Designing a minibinder against a DUF371 domain-containing protein from Euryarchaeota

Target sequence: MFSFTVKGHPEITGEHRSTLEFTKEDHIFGNGDCILGICSDHNIADLTKLSGRLIFVMKIDGLEDSFEATVPKNHKITDEKELVIRTSTFISNRTYAVASTKASLDIDRAIIEALKKGKSMEILVYEKSKSMQ

Starting binder sequence: SFEEEAARFSRDVQEVNRRLLASPDAVAGAREYTAKFRQTVSVARERFVAAGASPEQIEQQILSGQSEFDFALRRVFRRAAQ

This is the structural model for those sequences.
């Protein structure tokens, strides 16, 4: 299990229908309807130790939401700042996981409202097969 | 197969993005590579249809590709503003 934290931002919309994204950048520039957090402190080296079907749990302001996604075989995320999860099978150097059960649009709107207020969100990530302990 | 065409679309979008990011002029690059991205999408839609993809599968691929192109635009304009 690994965890990381992001900050909310007033320009977060949570409206993208196929993608959700966490970024280490400290601002939203241009179209960011897939961005759910900025100033991410995720560690790519840690996250690339996980494989297979993953569970993501988001915790903010006493609220919780979760989704599942798959780390693609024979692909490793190489981007230094971007962490992208998709409902599709589209893979780029920013893509960490695909076949997600949720895109940004599917995240609890109360969570989106808390993010718009600039609150911090914790993300827990672990392998689904190991959650049955 | 849809899987083969999806992988091709991903490679084509990443190539458009690589060339956009290599452009020395953000405005001219954005104009040129927006047109090339639109062409890439148009070709991919035809291929997805021919491969028997559902409308939902096609839309998810296109939206994902659009998010990648939008990211490349954000990077090139951020770089130009610095």
């Amino acid at each position: 299990m690994f965890s990381f934290t992001v900050k909310g931002h007033p320009e977060i919309t949570g409206e993208h229908r196929s993608t959700l994204e966490f970024t280490k950048e400290d601002h939203i520039f241009g179209n960011g309807d897939c961005i759910l957090g900025i100033c991410s402190d995720h560690n790519i080296a840690d996250l690339t130790k996980l494989s297979g079907r993953l569970i993501f749990v988001m915790k903010i302001d006493g609220l919780e939401d979760s989704f599942e996604a798959t780390v693609p075989k024979n692909h490793k995320i190489t981007d230094e700042k971007e962490l992208v999860i998709r409902t599709s099978t589209f893979i780029s150097n920013r893509t960490y996981a695909v076949a997600s059960t949720k895109a940004s649009l599917d995240i609890d709107r109360a969570i989106i409202e808390a993010l718009k207020k600039g609150k911090s969100m914790e993300i827990l990530v672990y392998e689904k097969s190991k959650s049955m302990q | 197969s849809f899987e083969e065409e999806a992988a091709r679309f991903s490679r084509d979008v990443q190539e458009v993005n690589r060339r956009l990011l290599a452009s020395p002029d953000a405005v001219a690059g954005a104009r040129e590579y927006t047109a090339k991205f639109r062409q890439t999408v148009s070709v991919a839609r035809e291929r997805f249809v021919a491969a028997g993809a559902s409308p939902e599968q096609i839309e998810q691929q296109i939206l994902s590709g659009q998010s990648e192109f939008d990211f490349a635009l954000r990077r090139v304009f951020r770089r130009a503003a610095q």

The site is mostly loops, including the target's H16 to S18 and T87 to R94, with R86 on a strand. The binder meets it with helices 1 and 3. All structures and outcomes here come from computer prediction, and nothing was measured in a lab. Each round changes the working design, the best binder so far, and is judged against it.

Round 1. How would binding shift if the binder took on K36R and E68D?

Prediction: It would probably strengthen, and both changes are kept. On helix 3, D68 retains the glutamate's salt bridges to target R86 and R94 and its hydrogen bond to S92, so a shorter acid seems to suit this basic patch. Position 36, on helix 2, has no steady target contact before or after, but neither change is tested alone.

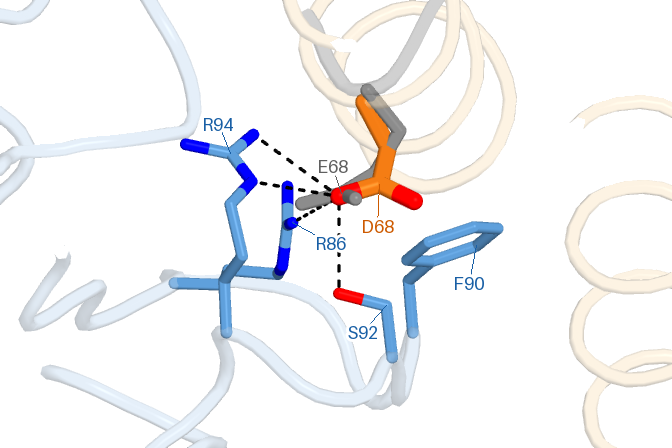
E68D beside target R86, F90, S92 and R94, with the old side chain gray, the new one orange and target residues blue. Each close-up shows one of several predicted models, with close polar atoms joined by dashes; the discussion ignores those that don't recur across predictions.

Round 2. Is the S10A variant expected to be the better binder?

Prediction: No, it is worse. On helix 1, serine hydrogen-bonds to the backbone of target I91. Alanine still touches F90 but lacks the hydroxyl, and binder Q14 loses its own bond to I91, which together probably explain the drop.

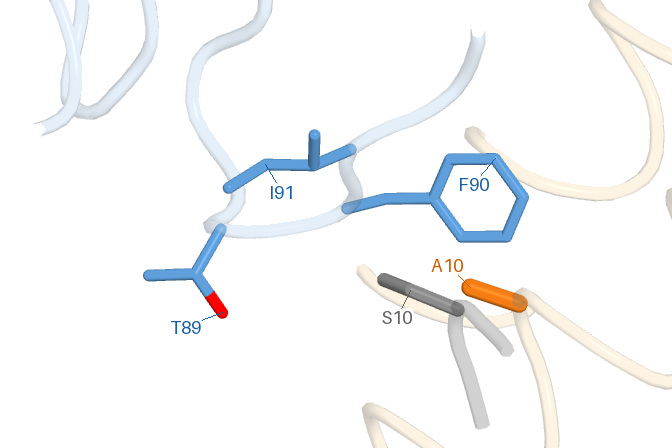
S10A with target T89, F90 and I91.

Round 3. How should a variant with S10A and L63I rank against the working design?

Prediction: Far below it. Both bonds to target I91 disappear again. On helix 3, leucine lies against target R17 and S18, whereas isoleucine reaches only S18. The drop exceeds that of S10A alone, suggesting that a side chain branching near the backbone fits poorly here.

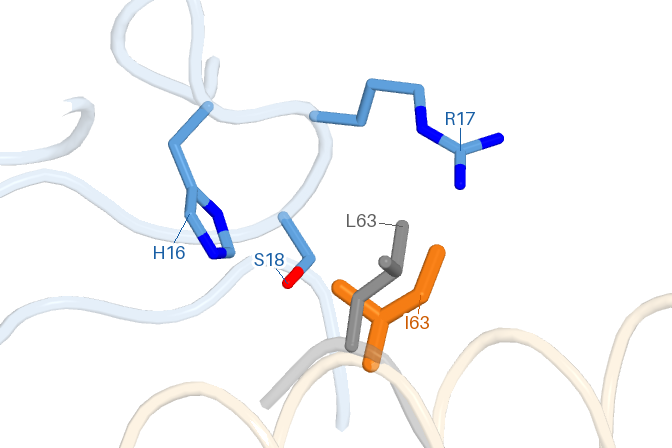
L63I with target H16, R17 and S18.

Round 4. What would S10T and S64T do to binding?

Prediction: It would likely weaken greatly, and the binder cannot be placed reliably. S64, on helix 3, normally hydrogen-bonds to target S18 and S88 while nestling against R86 and F90. Threonine preserves the hydroxyl at both positions, so its extra methyl may crowd one or both.

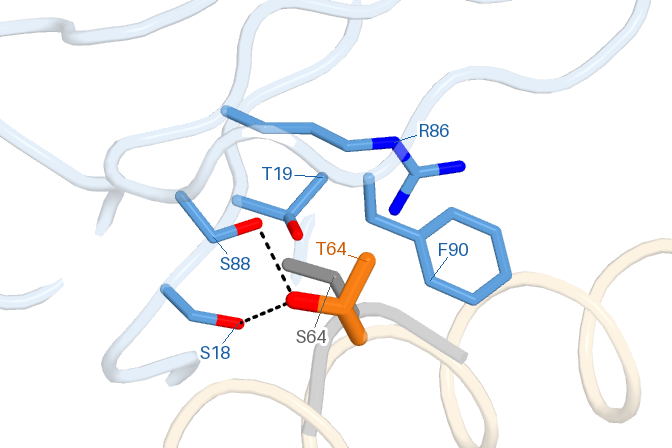
S64T with target S18, T19, R86, S88 and F90.

Round 5. Do L63I and S64F make a better binder?

Prediction: No, a far worse one, with no trustworthy binding arrangement. Phenylalanine cannot make the side-chain hydrogen bonds of S64 and is probably too large for its niche, though L63I is already suspect.

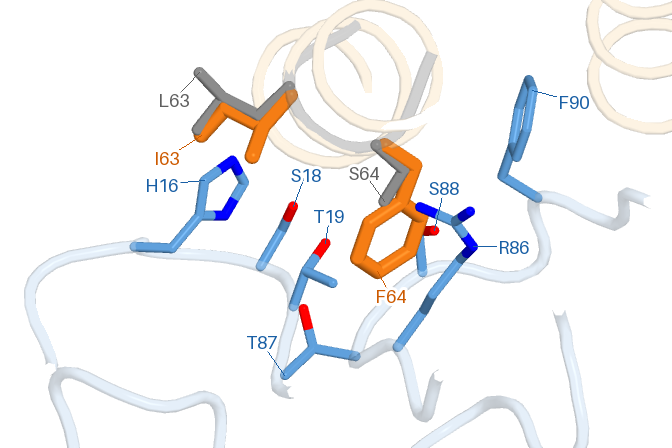
S64F and L63I, overlaid on the earlier design's pose, with target S18, R86, S88 and F90.

Round 6. Where should a variant with S10F and R78P rank?

Prediction: Far below the working design, and its position on the target is uncertain. Phenylalanine removes the hydroxyl that bonds to target I91. Proline removes a salt bridge to target E25 and a hydrogen bond to H27, and may distort the end of helix 3. Either change could be responsible.

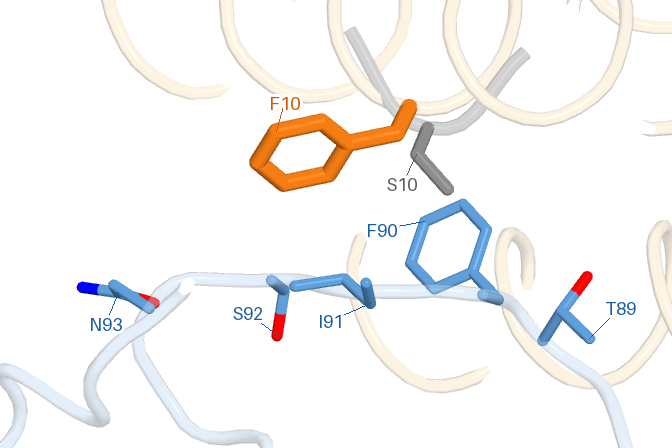
S10F with target T89 to N93.

Round 7. How would binding respond to E59V and L63F?

Prediction: It would probably not shift, so the working design stays. On helix 3, valine gives up the glutamate's salt bridge to target R17, while phenylalanine keeps the leucine's contact with R17 but not S18. The salt bridge seems dispensable, unless other adjustments offset its loss.

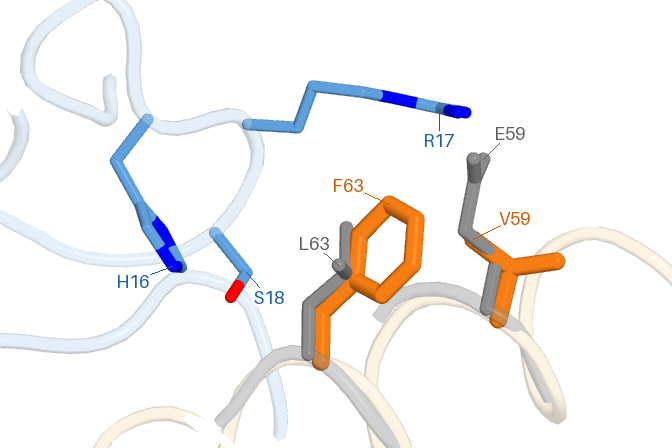
L63F and E59V with target H16, R17 and S18.

Round 8. Is the E59R variant the better binder?

Prediction: No, it is worse. The salt bridge with target R17 gives way to two positive charges close together. Since neutral valine was tolerated alongside L63F, repulsion is a likelier cause than the missing bridge.

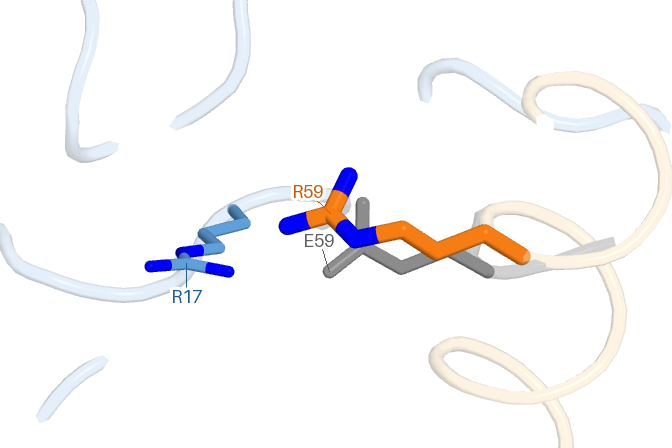
E59R with target R17.

Round 9. How should a variant with A6G and F71L rank?

Prediction: Far below the working design. L71, on helix 3, touches target E82 and R94 just as phenylalanine does, and A6 only grazes target T89, so these contacts explain little. Glycine may loosen helix 1, where Q14 loses its bond to target I91, or the flat ring at 71 may matter.

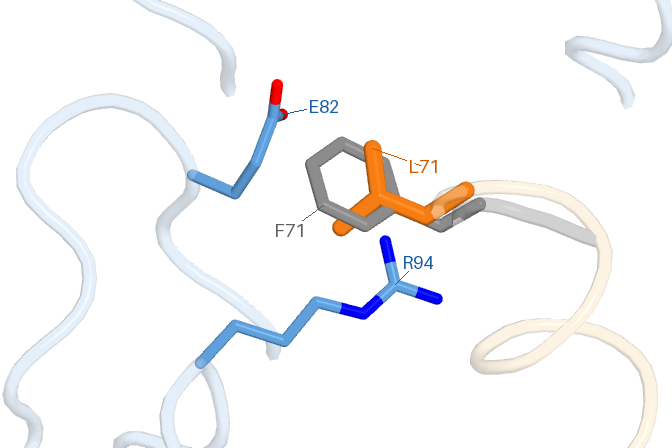
F71L with target E82 and R94.

Round 10. How would binding shift with S10Q and R74L?

Prediction: It would probably stay about level, and neither change is kept. Glutamine preserves the hydrogen bond to target I91, suggesting that this bond matters more than serine's small size. On helix 3, L74 still touches target F29. It loses arginine's bonds to the backbone of F29 and N31 but removes a positive charge near target R94, effects that may cancel.

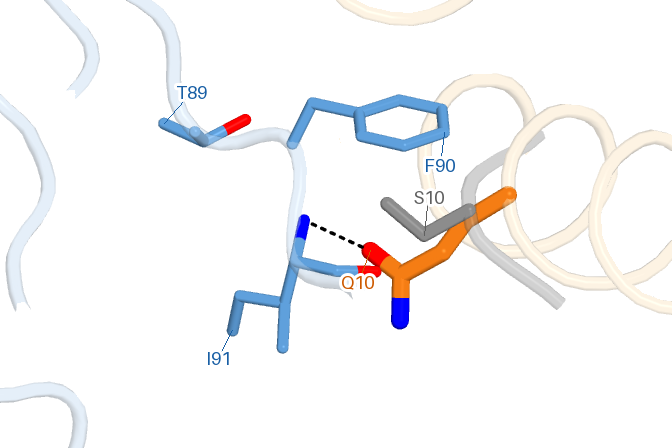
S10Q with target T89, F90 and I91.

Round 11. Does S10G make a better binder?

Prediction: No, a far worse one. Glycine only brushes target F90 and I91, and the bonds to I91 from binder positions 10 and 14 both vanish. Lost packing and a floppier helix may explain why it fares worse than alanine.

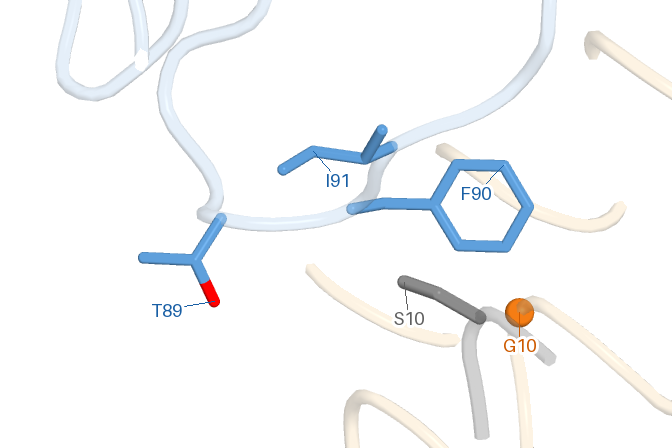
S10G with target T89, F90 and I91.

Round 12. Where should the Q61E variant rank?

Prediction: Above the working design, which it replaces. On helix 3, glutamine makes a hydrogen bond to target T89. Glutamate keeps it, rests against S88 and T89, and adds bonds to the backbone of T89 and F90. A carboxylate accepts hydrogen bonds through both oxygens, which probably suits the loop's backbone NH groups.

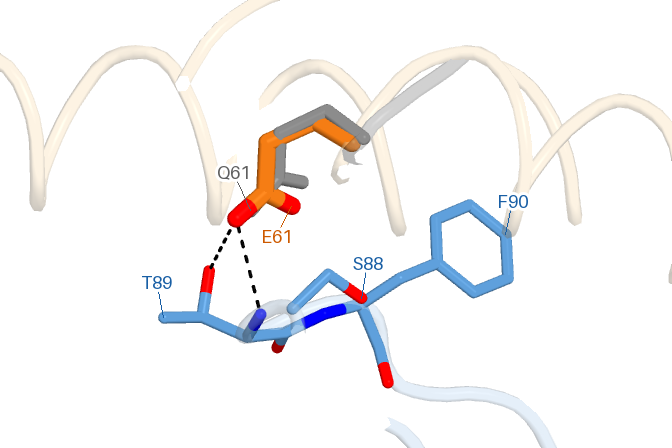
Q61E with target S88, T89 and F90.

Round 13. What would L63N and F71Y do to binding?

Prediction: It would likely weaken. The smaller, polar asparagine only skims target H16, R17 and S18, where leucine lies against R17. Tyrosine preserves the ring's contacts with target E82 and R94, making position 63 the likelier cause.

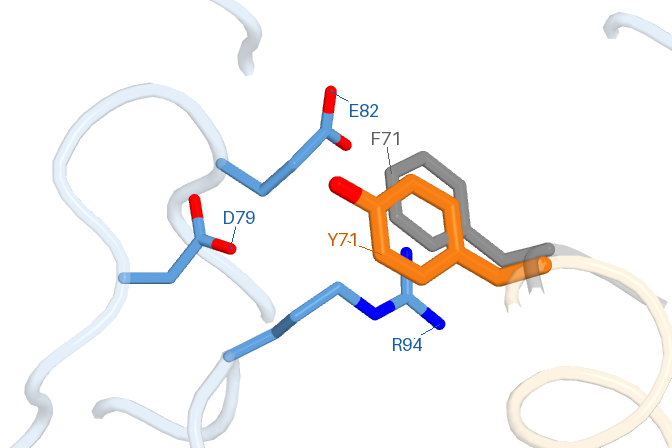
F71Y with target D79, E82 and R94.

Round 14. Is the S10R variant the better binder?

Prediction: No, it is worse. Arginine touches target I91 but loses the backbone bond and the contact with F90, while binder Q14 lets go of I91 and S92. Polarity alone seems insufficient without the geometry to make that bond.

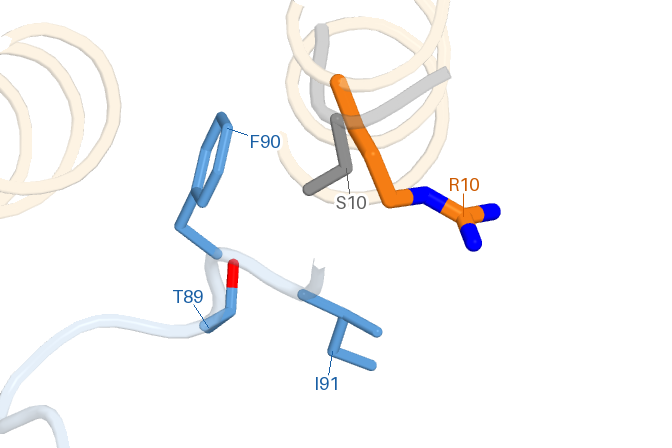
S10R with target T89, F90 and I91.

Round 15. How should a variant with S64D and R78L rank?

Prediction: Far below the working design. D64 looks well connected, bonding to target S18, T19 and S88 and forming a salt bridge with R86, but it loses serine's backbone bonds to S18 and R86. L78 still touches target F29 but gives up the salt bridge to E25. Either that loss or a larger, charged group in the tight niche at 64 could be the cost.

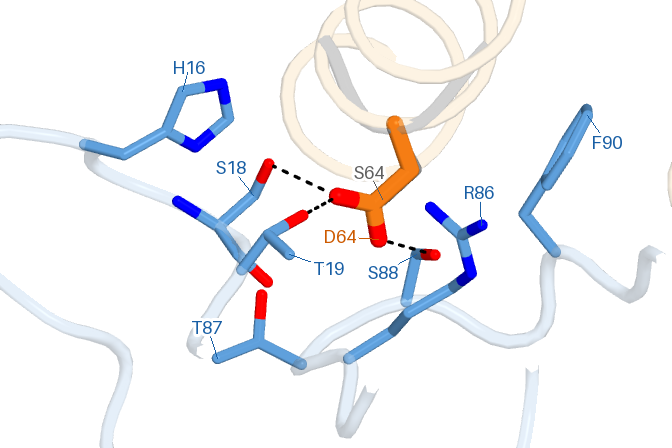
S64D with target S18, T19, R86, S88 and F90.

Round 16. How would binding shift with A6G and E61K?

Prediction: It would likely weaken greatly. Lysine keeps a hydrogen bond to target T89 but cannot accept the backbone bonds from T89 and F90. G6 again loses its faint touch on T89, and binder Q14 again loses its bond to I91, so both changes may contribute.

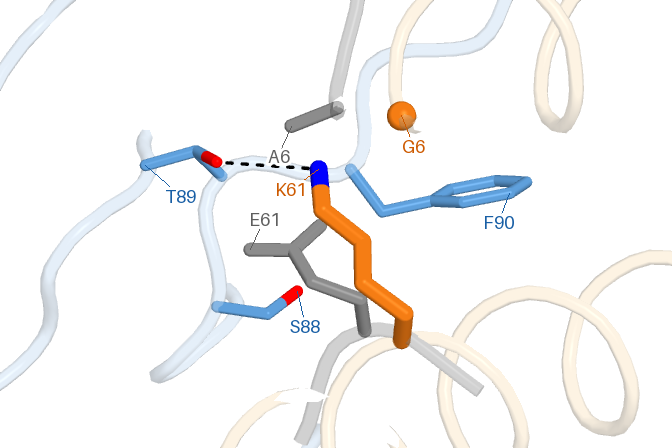
E61K and A6G with target S88, T89 and F90.

Round 17. Do Q14V and D68M make a better binder?

Prediction: No, a far worse one, with no dependable model of the complex. Valine cannot make glutamine's bond to target I91, and methionine cannot form salt bridges with R86 and R94. Two polar anchors go at once, so their shares are unknown.

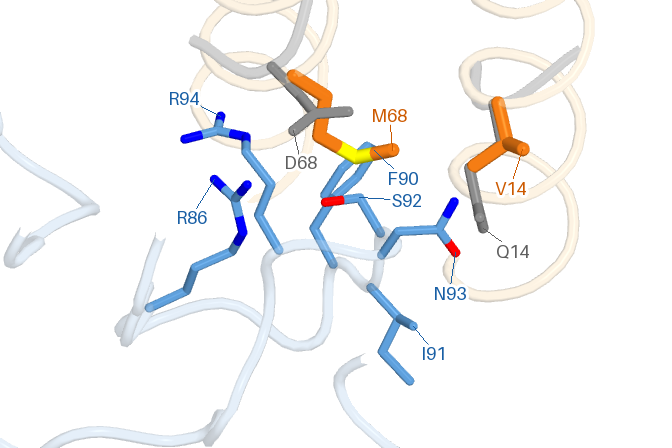
D68M and Q14V, overlaid on the earlier design's pose, with target R86, I91, S92 and R94.

Round 18. Where should a variant with V13T and F71Y rank?

Prediction: About level with the working design, which stays. On helix 1, threonine resembles valine in shape and still rests against target F90. Tyrosine again keeps the contacts with target E82 and R94, which supports L63N as the problem in round 13.

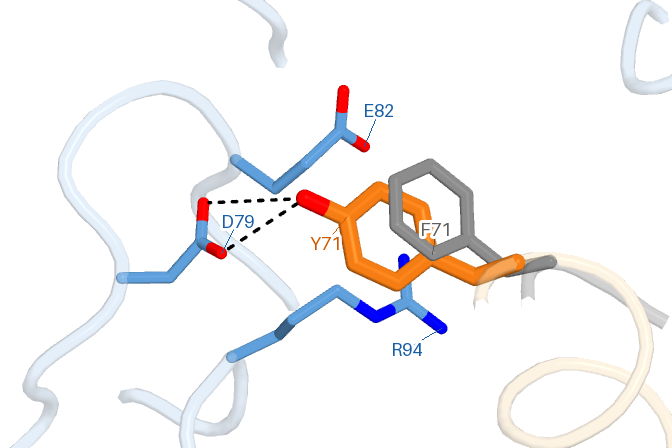
F71Y with target D79, E82 and R94.

Round 19. How would binding respond to Q60L and S67N?

Prediction: It would probably strengthen, and both helix 3 changes are kept. Leucine gives up glutamine's hydrogen bonds to target R17 and T87 but stays against S18 and S88. Where S67 only grazes the target, the longer asparagine touches T19 and hydrogen-bonds to R86 and R94. Those bonds are a plausible source of the gain, though neither change is tested alone.

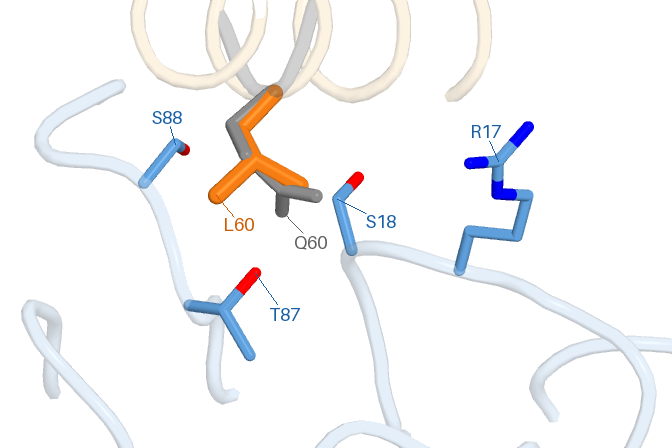
Q60L with target R17, S18, T87 and S88.

The best design overall carries K36R, Q60L, E61 in place of Q61, S67N and E68D. It is predicted to bind far better than the start, with a confidently modelled interface.

Final binder sequence: SFEEEAARFSRDVQEVNRRLLASPDAVAGAREYTARFRQTVSVARERFVAAGASPEQIELEILSGQNDFDFALRRVFRRAAQ

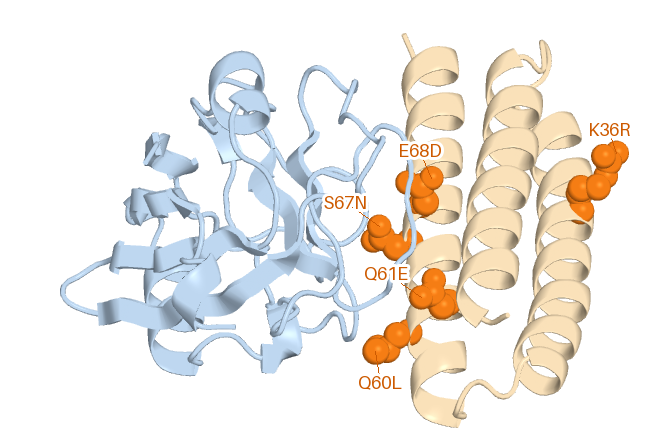
The final complex, with the target pale blue, the binder pale orange and side chains that differ from the start as orange spheres.

The predictions favor a binder that satisfies the target's loop backbone and its arginines R86 and R94. For the backbone, that means glutamate at binder position 61 facing T89 and F90, and serine or perhaps glutamine at 10, joined by Q14, bonding to I91. For the arginines, it means aspartate at 68 and asparagine at 67. Between these patches, the small S64 bonds to target S18 and S88, and every variant replacing it fares far worse, though always with a second change.

Around this polar core, the favored design sets F9 and V13 against target F90, L60 against S18 and S88, leucine or phenylalanine at 63 against R17, an aromatic ring at 71 against E82 and R94, and R78 opposite E25. The predictions argue against a positive charge at 59, and against alanine, glycine or arginine at 10. On evidence from paired changes, they also discourage glycine at 6, lysine at 61, isoleucine or asparagine at 63, and nonpolar replacements at 14 and 68.